The target is a DUF4286 domain-containing protein from Bacteroidota.

Target sequence: MYLQNVTFNIDTQAEVEFLSWMKTQHIPEIMATGLPTNFKILKLLTEVHNGGSTYSFQYAFETKQHYDIYEAIHFDGLIAKVDARYKGKYVFFASLLQEMDV

Starting nanobody, numbered sequentially rather than by an antibody scheme: QWQLVESGGGLVQAGGSLRLSCTASGFTVSNYHMGWYRQTAGNEREWVAAILISGIISYADSVKGRFTISRDNAKNTVYLQMNSLKPEDTAVYYCAAKKERILPTGPRETYWGQGTPVTVSS

Backbone model:
């Protein structure tokens, strides 16, 4: 299982509206690509507060191929929608993780 | 100078076929994710097909089974074979190249061609 972890730091004054938009509009659009199989929203609790809050949005992919297609074709357009709405109010970091057997 | 030049567009009757070409200069197509997009007036560009660096191929649902993307590395060219064309396929078709993302954040540059118009008459 492959996990795209997209971490946002969002200005606290935009935080509530950002989460609402993510849940009702943006995440549904991401899932509608048919490439991620599941998602999670996690709040970072152990952070230094500098006027922003940090959230991890995690998208599960069954195969590396599904992720590669998603990242190459859809991700830039989807993240551009975040930028169009929240420009100057956020930063983000994305990484790809693989679940390891232990 | 980096360039993508599309060719092969034109007027065709519904049910007909066209083959679009996209030739790159200044870079090697096999080092980029290559794709075809299309745009009608007043609308955003719509993704149509892609061939990734790895050779993975994917299509938008609206063109699956009718369109075929291919890459000829010797000619530094990507093709879109369009069969069973419909009036709804009428658009300007653009070739695009995207690098593999090196950094986990930040913008990724997309190189666009000038576009080649396709008109499908009913």
């Amino acid at each position: 299982m492959y996990l795209q972890n997209v971490t946002f730091n969002i200005d606290t004054q935009a935080e509530v509206e950002f989460l609402s938009w993510m849940k009702t509009q943006h995440i549904p659009e991401i899932m509608a690509t048919g490439l991620p199989t599941n998602f999670k929203i996690l709040k970072l609790l152990t952070e230094v507060h500098n006027g922003g809050s940090t959230y991890s949005f995690q998208y599960a992919f069954e195969t590396k191929q599904h992720y590669d297609i998603y990242e190459a074709i859809h991700f830039d357009g989807l993240i551009a929608k975040v930028d169009a709405r929240y420009k100057g109010k956020y930063v983000f970091f994305a990484s790809l993780l693989q679940e390891m057997d232990v | 100078q980096w360039q993508l030049v599309e060719s092969g567009g034109g007027l065709v009757q519904a049910g007909g076929s066209l083959r679009l070409s996209c030739t790159a200069s200044g870079f090697t197509v096999s080092n980029y994710h290559m794709g075809w997009y299309r745009q009608t007036a007043g609308n955003e560009r719509e993704w149509v097909a892609a061939i990734l660096i790895s050779g993975i191929i994917s299509y938008a649902d609206s063109v699956k089974g009718r369109f075929t993307i291919s890459r000829d590395n010797a000619k530094n060219t990507v093709y879109l074979q369009m069969n069973s064309l419909k009036p709804e396929d009428t658009a300007v078709y653009y070739c695009a190249a995207k690098k593999e993302r090196i950094l986990p954040t930040g913008p990724r540059e997309t190189y666009w061609g000038q576009g080649t118009p396709v008109t499908v008459s009913s």

All structures and binding outcomes described here are computed predictions, not measurements.

Q: What does T105N+R108L, in the nanobody's CDR3, do to the starting design?

A: Predicted binding is reduced. N105 trades packing on target F92 for a hydrogen bond to its backbone. L108 still touches target D76, but lacks arginine's salt bridges to E71 and D76 and its hydrogen bond to the E71 backbone. Those losses may outweigh the new bond, and the starting sequence remains the working design.

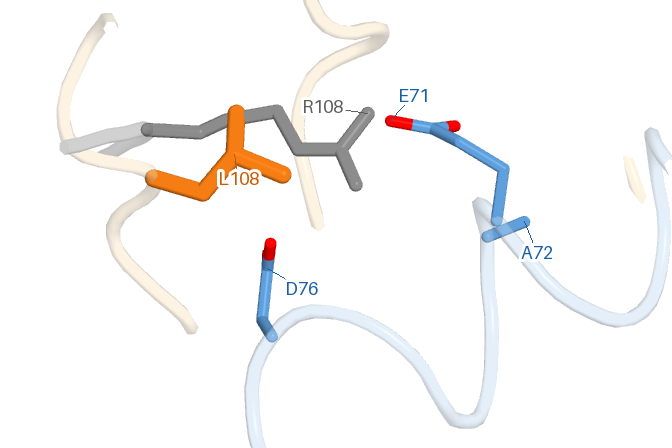
R108L beside target E71, A72 and D76, with the old side chain gray, the new one orange and target residues blue. Throughout, dashed lines are the polar contacts of just the one model drawn; the text goes by what most predictions agree on, which may be fewer bonds.

Q: How does S58F+R101Y, spanning CDR2 and CDR3, compare?

A: The modelled interaction gets weaker. Y101 keeps contact with target F75 and makes a backbone hydrogen bond to E71, but an uncharged ring cannot replace arginine's salt bridges to E71 and D76. F58 meets target I69 as serine does, while binder L52 loses target A72 and binder I56 loses target I69. Lost charge pairing and a disturbed CDR2 could both contribute.

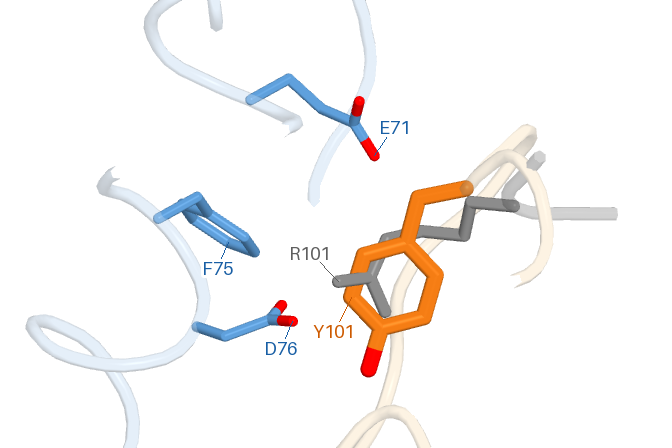
R101Y with target E71, F75 and D76.

Q: What follows from I56A+P104I, in CDR2 and CDR3?

A: Predicted binding is essentially unchanged, so neither substitution is kept. Where proline rests on target F93, I104 contacts target E71, F75, F92 and A94 and forms a backbone-to-backbone hydrogen bond with A94. The shorter A56 keeps target Q65 but loses I69, and binder L52, R101 and T105 also shed packing. Gains and losses seem to cancel.

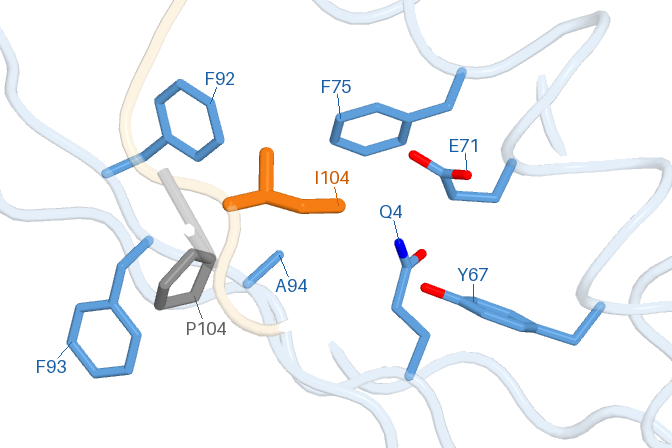
P104I among target E71, F75, F92, F93 and A94.

Q: A50V+L52W enlarges two CDR2 side chains. What is the effect?

A: The predicted effect is strongly negative. In the working design, A50 sits against target I73 and L52 against target D68 and A72, all on a helical surface. The variant has no reliable modelled placement, so crowding by the larger side chains is only a possible explanation.

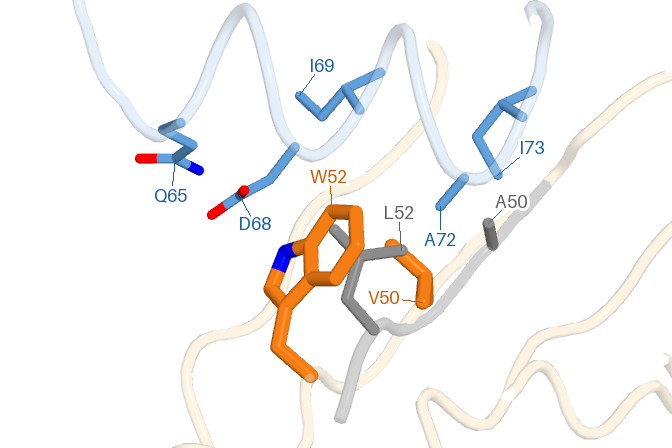
A50V+L52W near target D68, I69, A72 and I73.

Q: How does S58D+R108Y, in CDR2 and CDR3, fare?

A: This variant is less likely to bind, by the model. Y108 lies against target E71, A72 and D76 and makes a backbone hydrogen bond to D76, but arginine's salt bridges are gone. D58 still touches target I69, placing a charge against a hydrophobic side chain. Either change could be responsible.

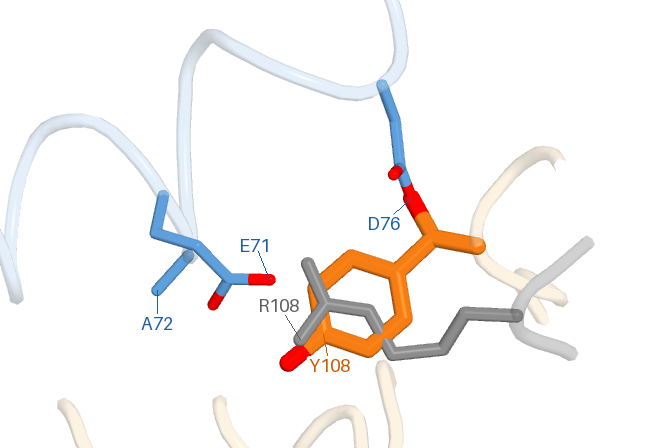
R108Y with target E71, A72 and D76.

Q: What happens with L52Q+T105Y, in the same two loops?

A: The modelled interaction gets much weaker. A polar amide replaces the leucine that covers target D68 and A72, and a large ring replaces the threonine beside target strand residues F92 and F93. The resulting complex is too uncertain to show which matters more.

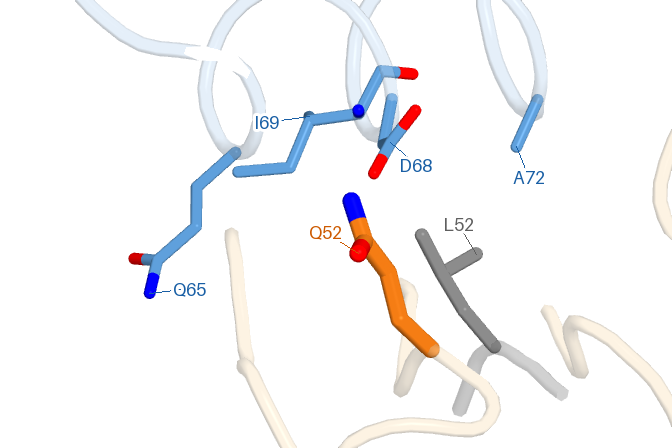
L52Q near target Q65, D68, I69 and A72.

Q: What about L52V+S58L, both within CDR2?

A: Predicted binding is sharply reduced, and no dependable arrangement emerges. Valine is still hydrophobic but may not reach target D68 and A72 as leucine does, while L58 may be too bulky where serine meets target I69. Hydrophobic character alone does not appear sufficient here.

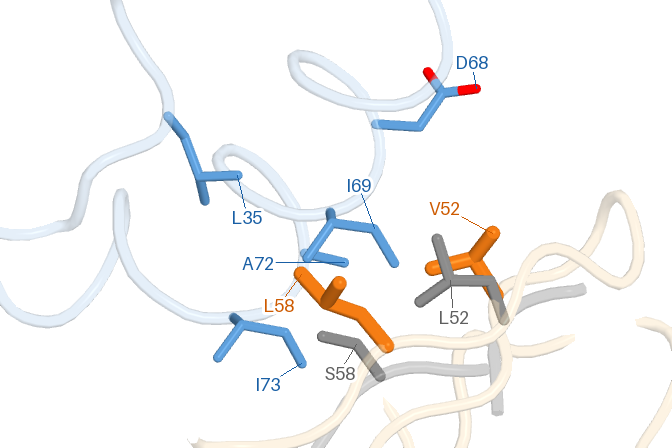
L52V+S58L near target D68, I69, A72 and I73.

Q: Where does I56P+R108Y, in CDR2 and CDR3, stand against the working design?

A: The predicted effect is negative. The variant gives up the isoleucine touching target Q65 and I69 and the arginine paired with target E71 and D76. Proline could also distort CDR2, but the new contacts cannot be assigned with confidence.

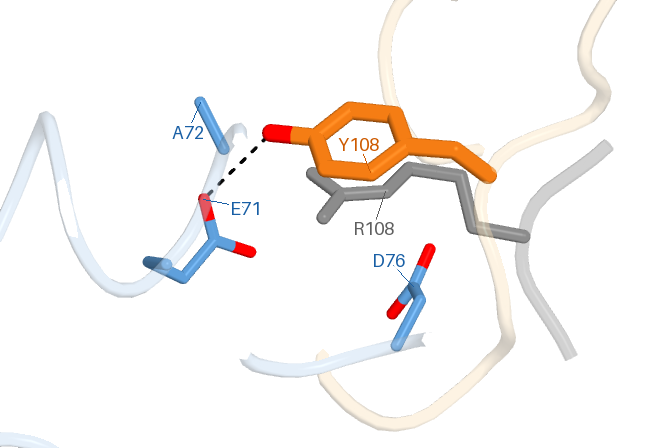
R108Y alongside target E71, A72 and D76.

Q: What does the CDR3 pair E100K+T105N do?

A: Predicted binding is improved, and this becomes the working design. N105 keeps threonine's packing on target F92 and F93 and adds hydrogen bonds to the backbone of F92 and A94, a natural role for an amide beside a strand. Binder position 100 has no lasting contact before or after, although lysine might suit the target's acidic patch at a distance. Since T105N also appears in the weaker T105N+R108L variant, its accompanying substitution seems to matter.

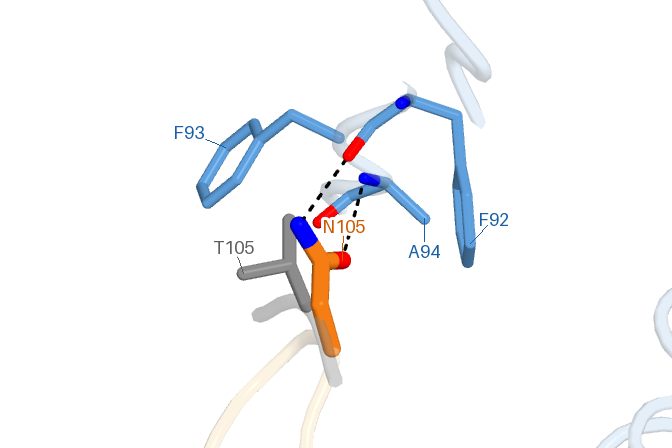
T105N beside target F92, F93 and A94.

Q: How does L52W+K98I+R101Y+N105I, across CDR2 and CDR3, perform?

A: By the model, it is far less likely to bind. It removes K98, which bonds to the target's A72 backbone and pairs with D76, and R101, which pairs with target E71 and D76. It also drops the strand-bonding amide of N105 and enlarges L52 beside target D68, I69 and A72. Lost polar contacts are a plausible cause, but there is no trustworthy complex and no substitution is isolated.

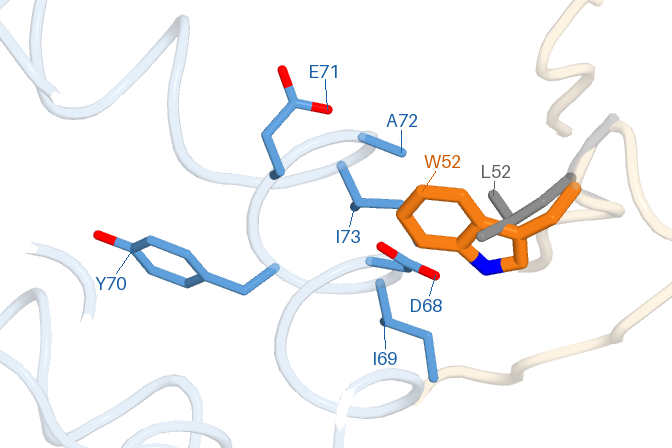
L52W, with the variant laid onto the working design's pose, near target D68, I69, A72 and I73.

Q: H33Y+S58T+R101Q+R108Y alters all three CDRs. What results?

A: The modelled interaction becomes far weaker, with no settled binding geometry. H33 and S58, which touch target A72 and I69 respectively, both grow, and both arginines facing target E71 and D76 become neutral. Removing so much positive charge beside these acids may contribute, as may crowding.

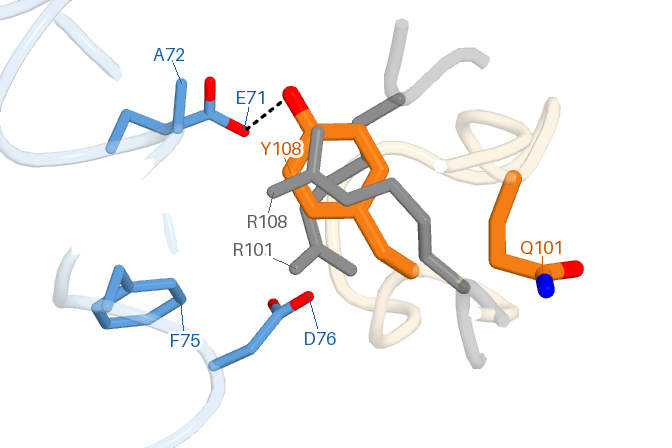
R101Q+R108Y with target E71, A72, F75 and D76.

Q: P104G+P107I replaces both CDR3 prolines. What is the outcome?

A: The modelled interaction gets stronger, and both substitutions join the working design. G104 exchanges proline's packing on target F93 for a backbone-to-backbone hydrogen bond with A94. The earlier I104 makes this bond too, perhaps because both residues have the backbone NH that proline lacks.

P107 has no consistent contact, whereas I107 reaches target helix residues I79, A80 and D83, a partly hydrophobic patch suited to an aliphatic side chain. Binder R101 gains packing on target E71, and binder R108 gains packing and a backbone hydrogen bond with target D76. Binder N105 loses its bond to target F92, suggesting that the loop settles differently.

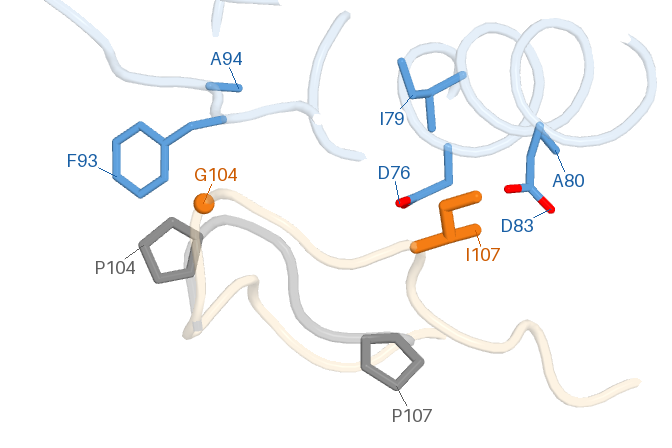
P104G+P107I with target I79, A80, D83, F93 and A94.

Q: What does N31S+G106T+R108Q+T110L, in CDR1 and CDR3, bring?

A: The predicted effect is positive, and all four substitutions are carried forward. Q108 keeps the packing and backbone hydrogen bond with target D76, while giving up the salt bridges and the bond to target E71. Binder positions 31 and 110 still make no regular contact, and 106 only grazes target D76 and F92. Elsewhere, binder K98 gains packing on target A72, and binder I107 on target F92.

The contacts do not single out a cause. They do suggest that charge at 108 is dispensable in this remodelled loop, so lost salt bridges may not fully explain the earlier L108 and Y108 variants.

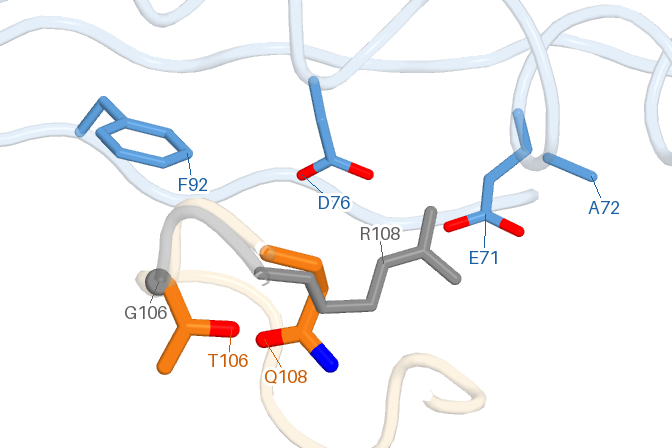
G106T+R108Q near target E71, A72, D76 and F92.

Q: How does S31T+G104P+I107P+L110D, again in CDR1 and CDR3, compare?

A: Predicted binding is greatly reduced. P104 loses the backbone bond to target A94. P107 merely brushes target D76, where isoleucine spans D76, I79, A80, D83 and F92. Binder K98 also lets go of target A72 and D76, while binder positions 31 and 110 remain without stable contacts.

A new salt bridge from binder E44 to target K81 does not compensate, nor does added packing by binder W47 on target H74 and binder L52 on target I69. The prolines probably pull CDR3 out of position, though they are not tested alone.

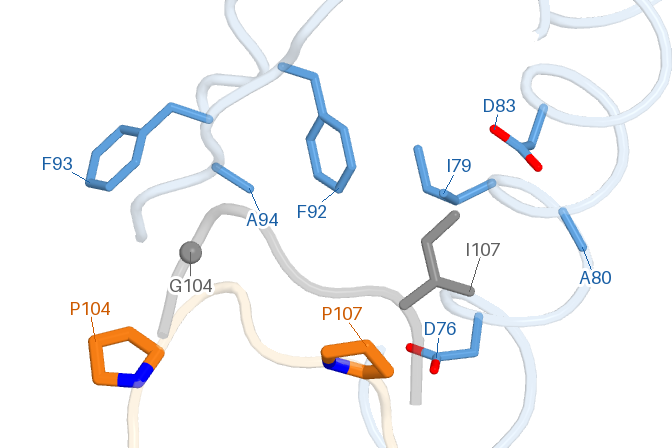
G104P+I107P with target D76, I79, A80, D83, F92 and A94.

Q: What is the effect of L52G+R101G, in CDR2 and CDR3?

A: The variant is much less likely to bind, by the model, and cannot be placed reliably. Glycine has no side chain to replace L52 against target D68 and A72, or R101 against target E71, F75 and D76. Lost packing, lost salt bridges and looser loops could all play a part.

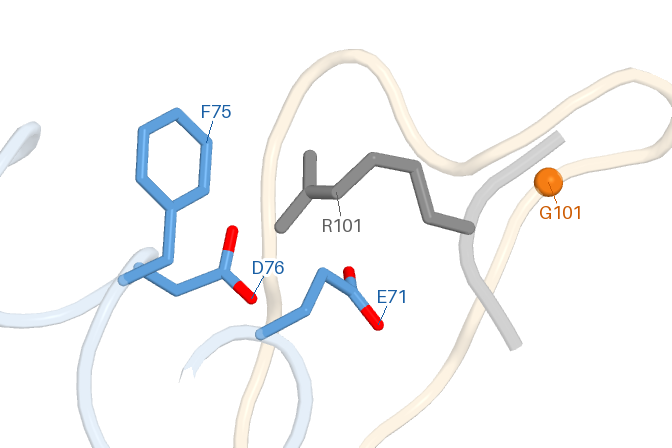
R101G, with the variant laid onto the working design's pose, beside target E71, F75 and D76.

Q: What happens with R101W+I107E in CDR3?

A: The predicted effect is heavily negative, and the bound geometry is uncertain. Tryptophan cannot reproduce arginine's salt bridges to target E71 and D76. Glutamate brings a negative charge to where isoleucine lies on target I79 and F92, close to the acidic D76 and D83, so repulsion is a reasonable inference.

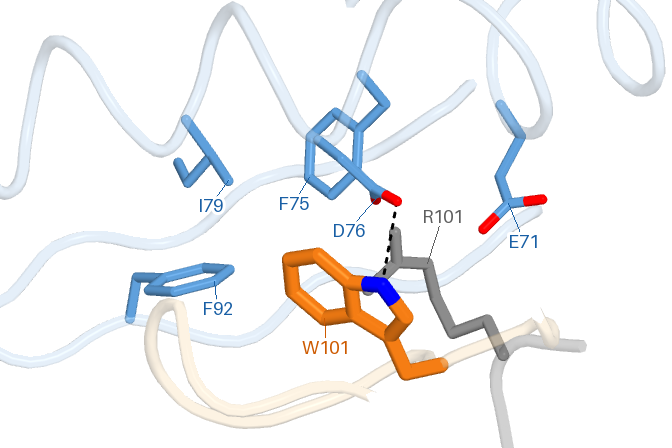
R101W among target E71, F75, D76, I79 and F92.

Q: How does G104Q+I107W, also in CDR3, fare?

A: The modelled interaction is much weaker. Q104 retains the backbone bond to target A94 and adds contact with F93. W107 still covers target D76, I79, A80 and D83 but loses F92, and binder Q108 stops packing on target D76. These modest changes do not explain so large a drop, although the bigger side chains may strain the loop.

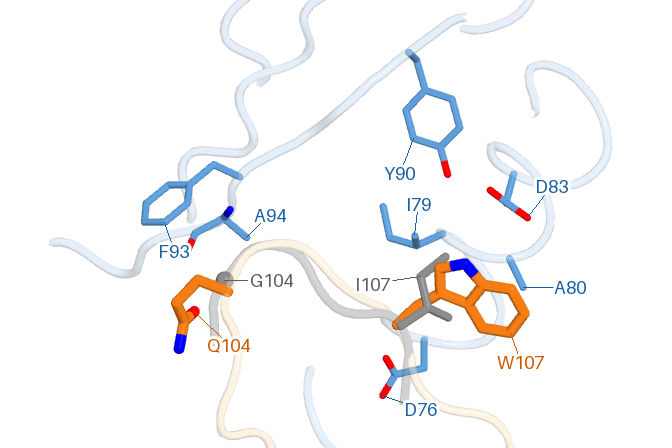
G104Q+I107W with target D76, I79, A80, D83, F93 and A94.

The best design overall carries N31S+E100K+P104G+T105N+G106T+P107I+R108Q+T110L. Its predicted binding is greatly improved over the start, and its interface is modelled with moderate confidence.

Final sequence: QWQLVESGGGLVQAGGSLRLSCTASGFTVSSYHMGWYRQTAGNEREWVAAILISGIISYADSVKGRFTISRDNAKNTVYLQMNSLKPEDTAVYYCAAKKKRILGNTIQELYWGQGTPVTVSS

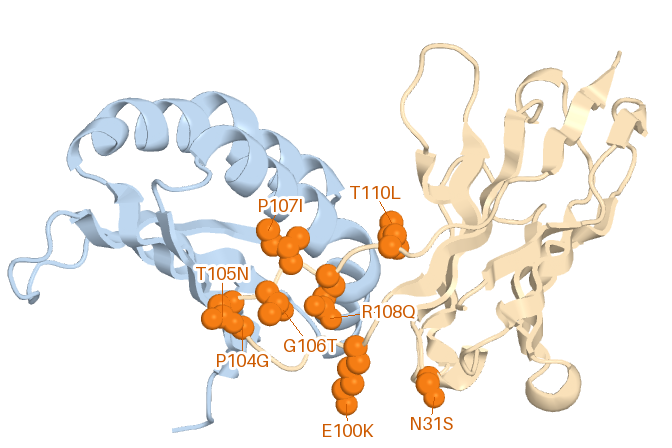
The final complex, with the target pale blue, the binder pale orange and side chains that differ from the start as orange spheres.

On the target's helical surface from Q65 to I73, the predictions favor the nanobody's original fit: the rings of H33 and framework W47, small A50 and S58, and aliphatic L52 and I56. Around the target's acidic E71 and D76, they favor positive side chains at binder 98 and 101, with neutral glutamine accepted at 108. They also favor glycine at binder 104, whose backbone pairs with target A94, and isoleucine at 107, spanning target I79, A80 and F92. Binder N105 arrives with hydrogen bonds to the target strand but is not among the final design's main contacts.

The predictions disfavor variants that replace L52 or R101, restore prolines at 104 and 107, or put an acid or a bulky ring at 107. Because every variant combines substitutions, these preferences apply most securely to the combinations tried.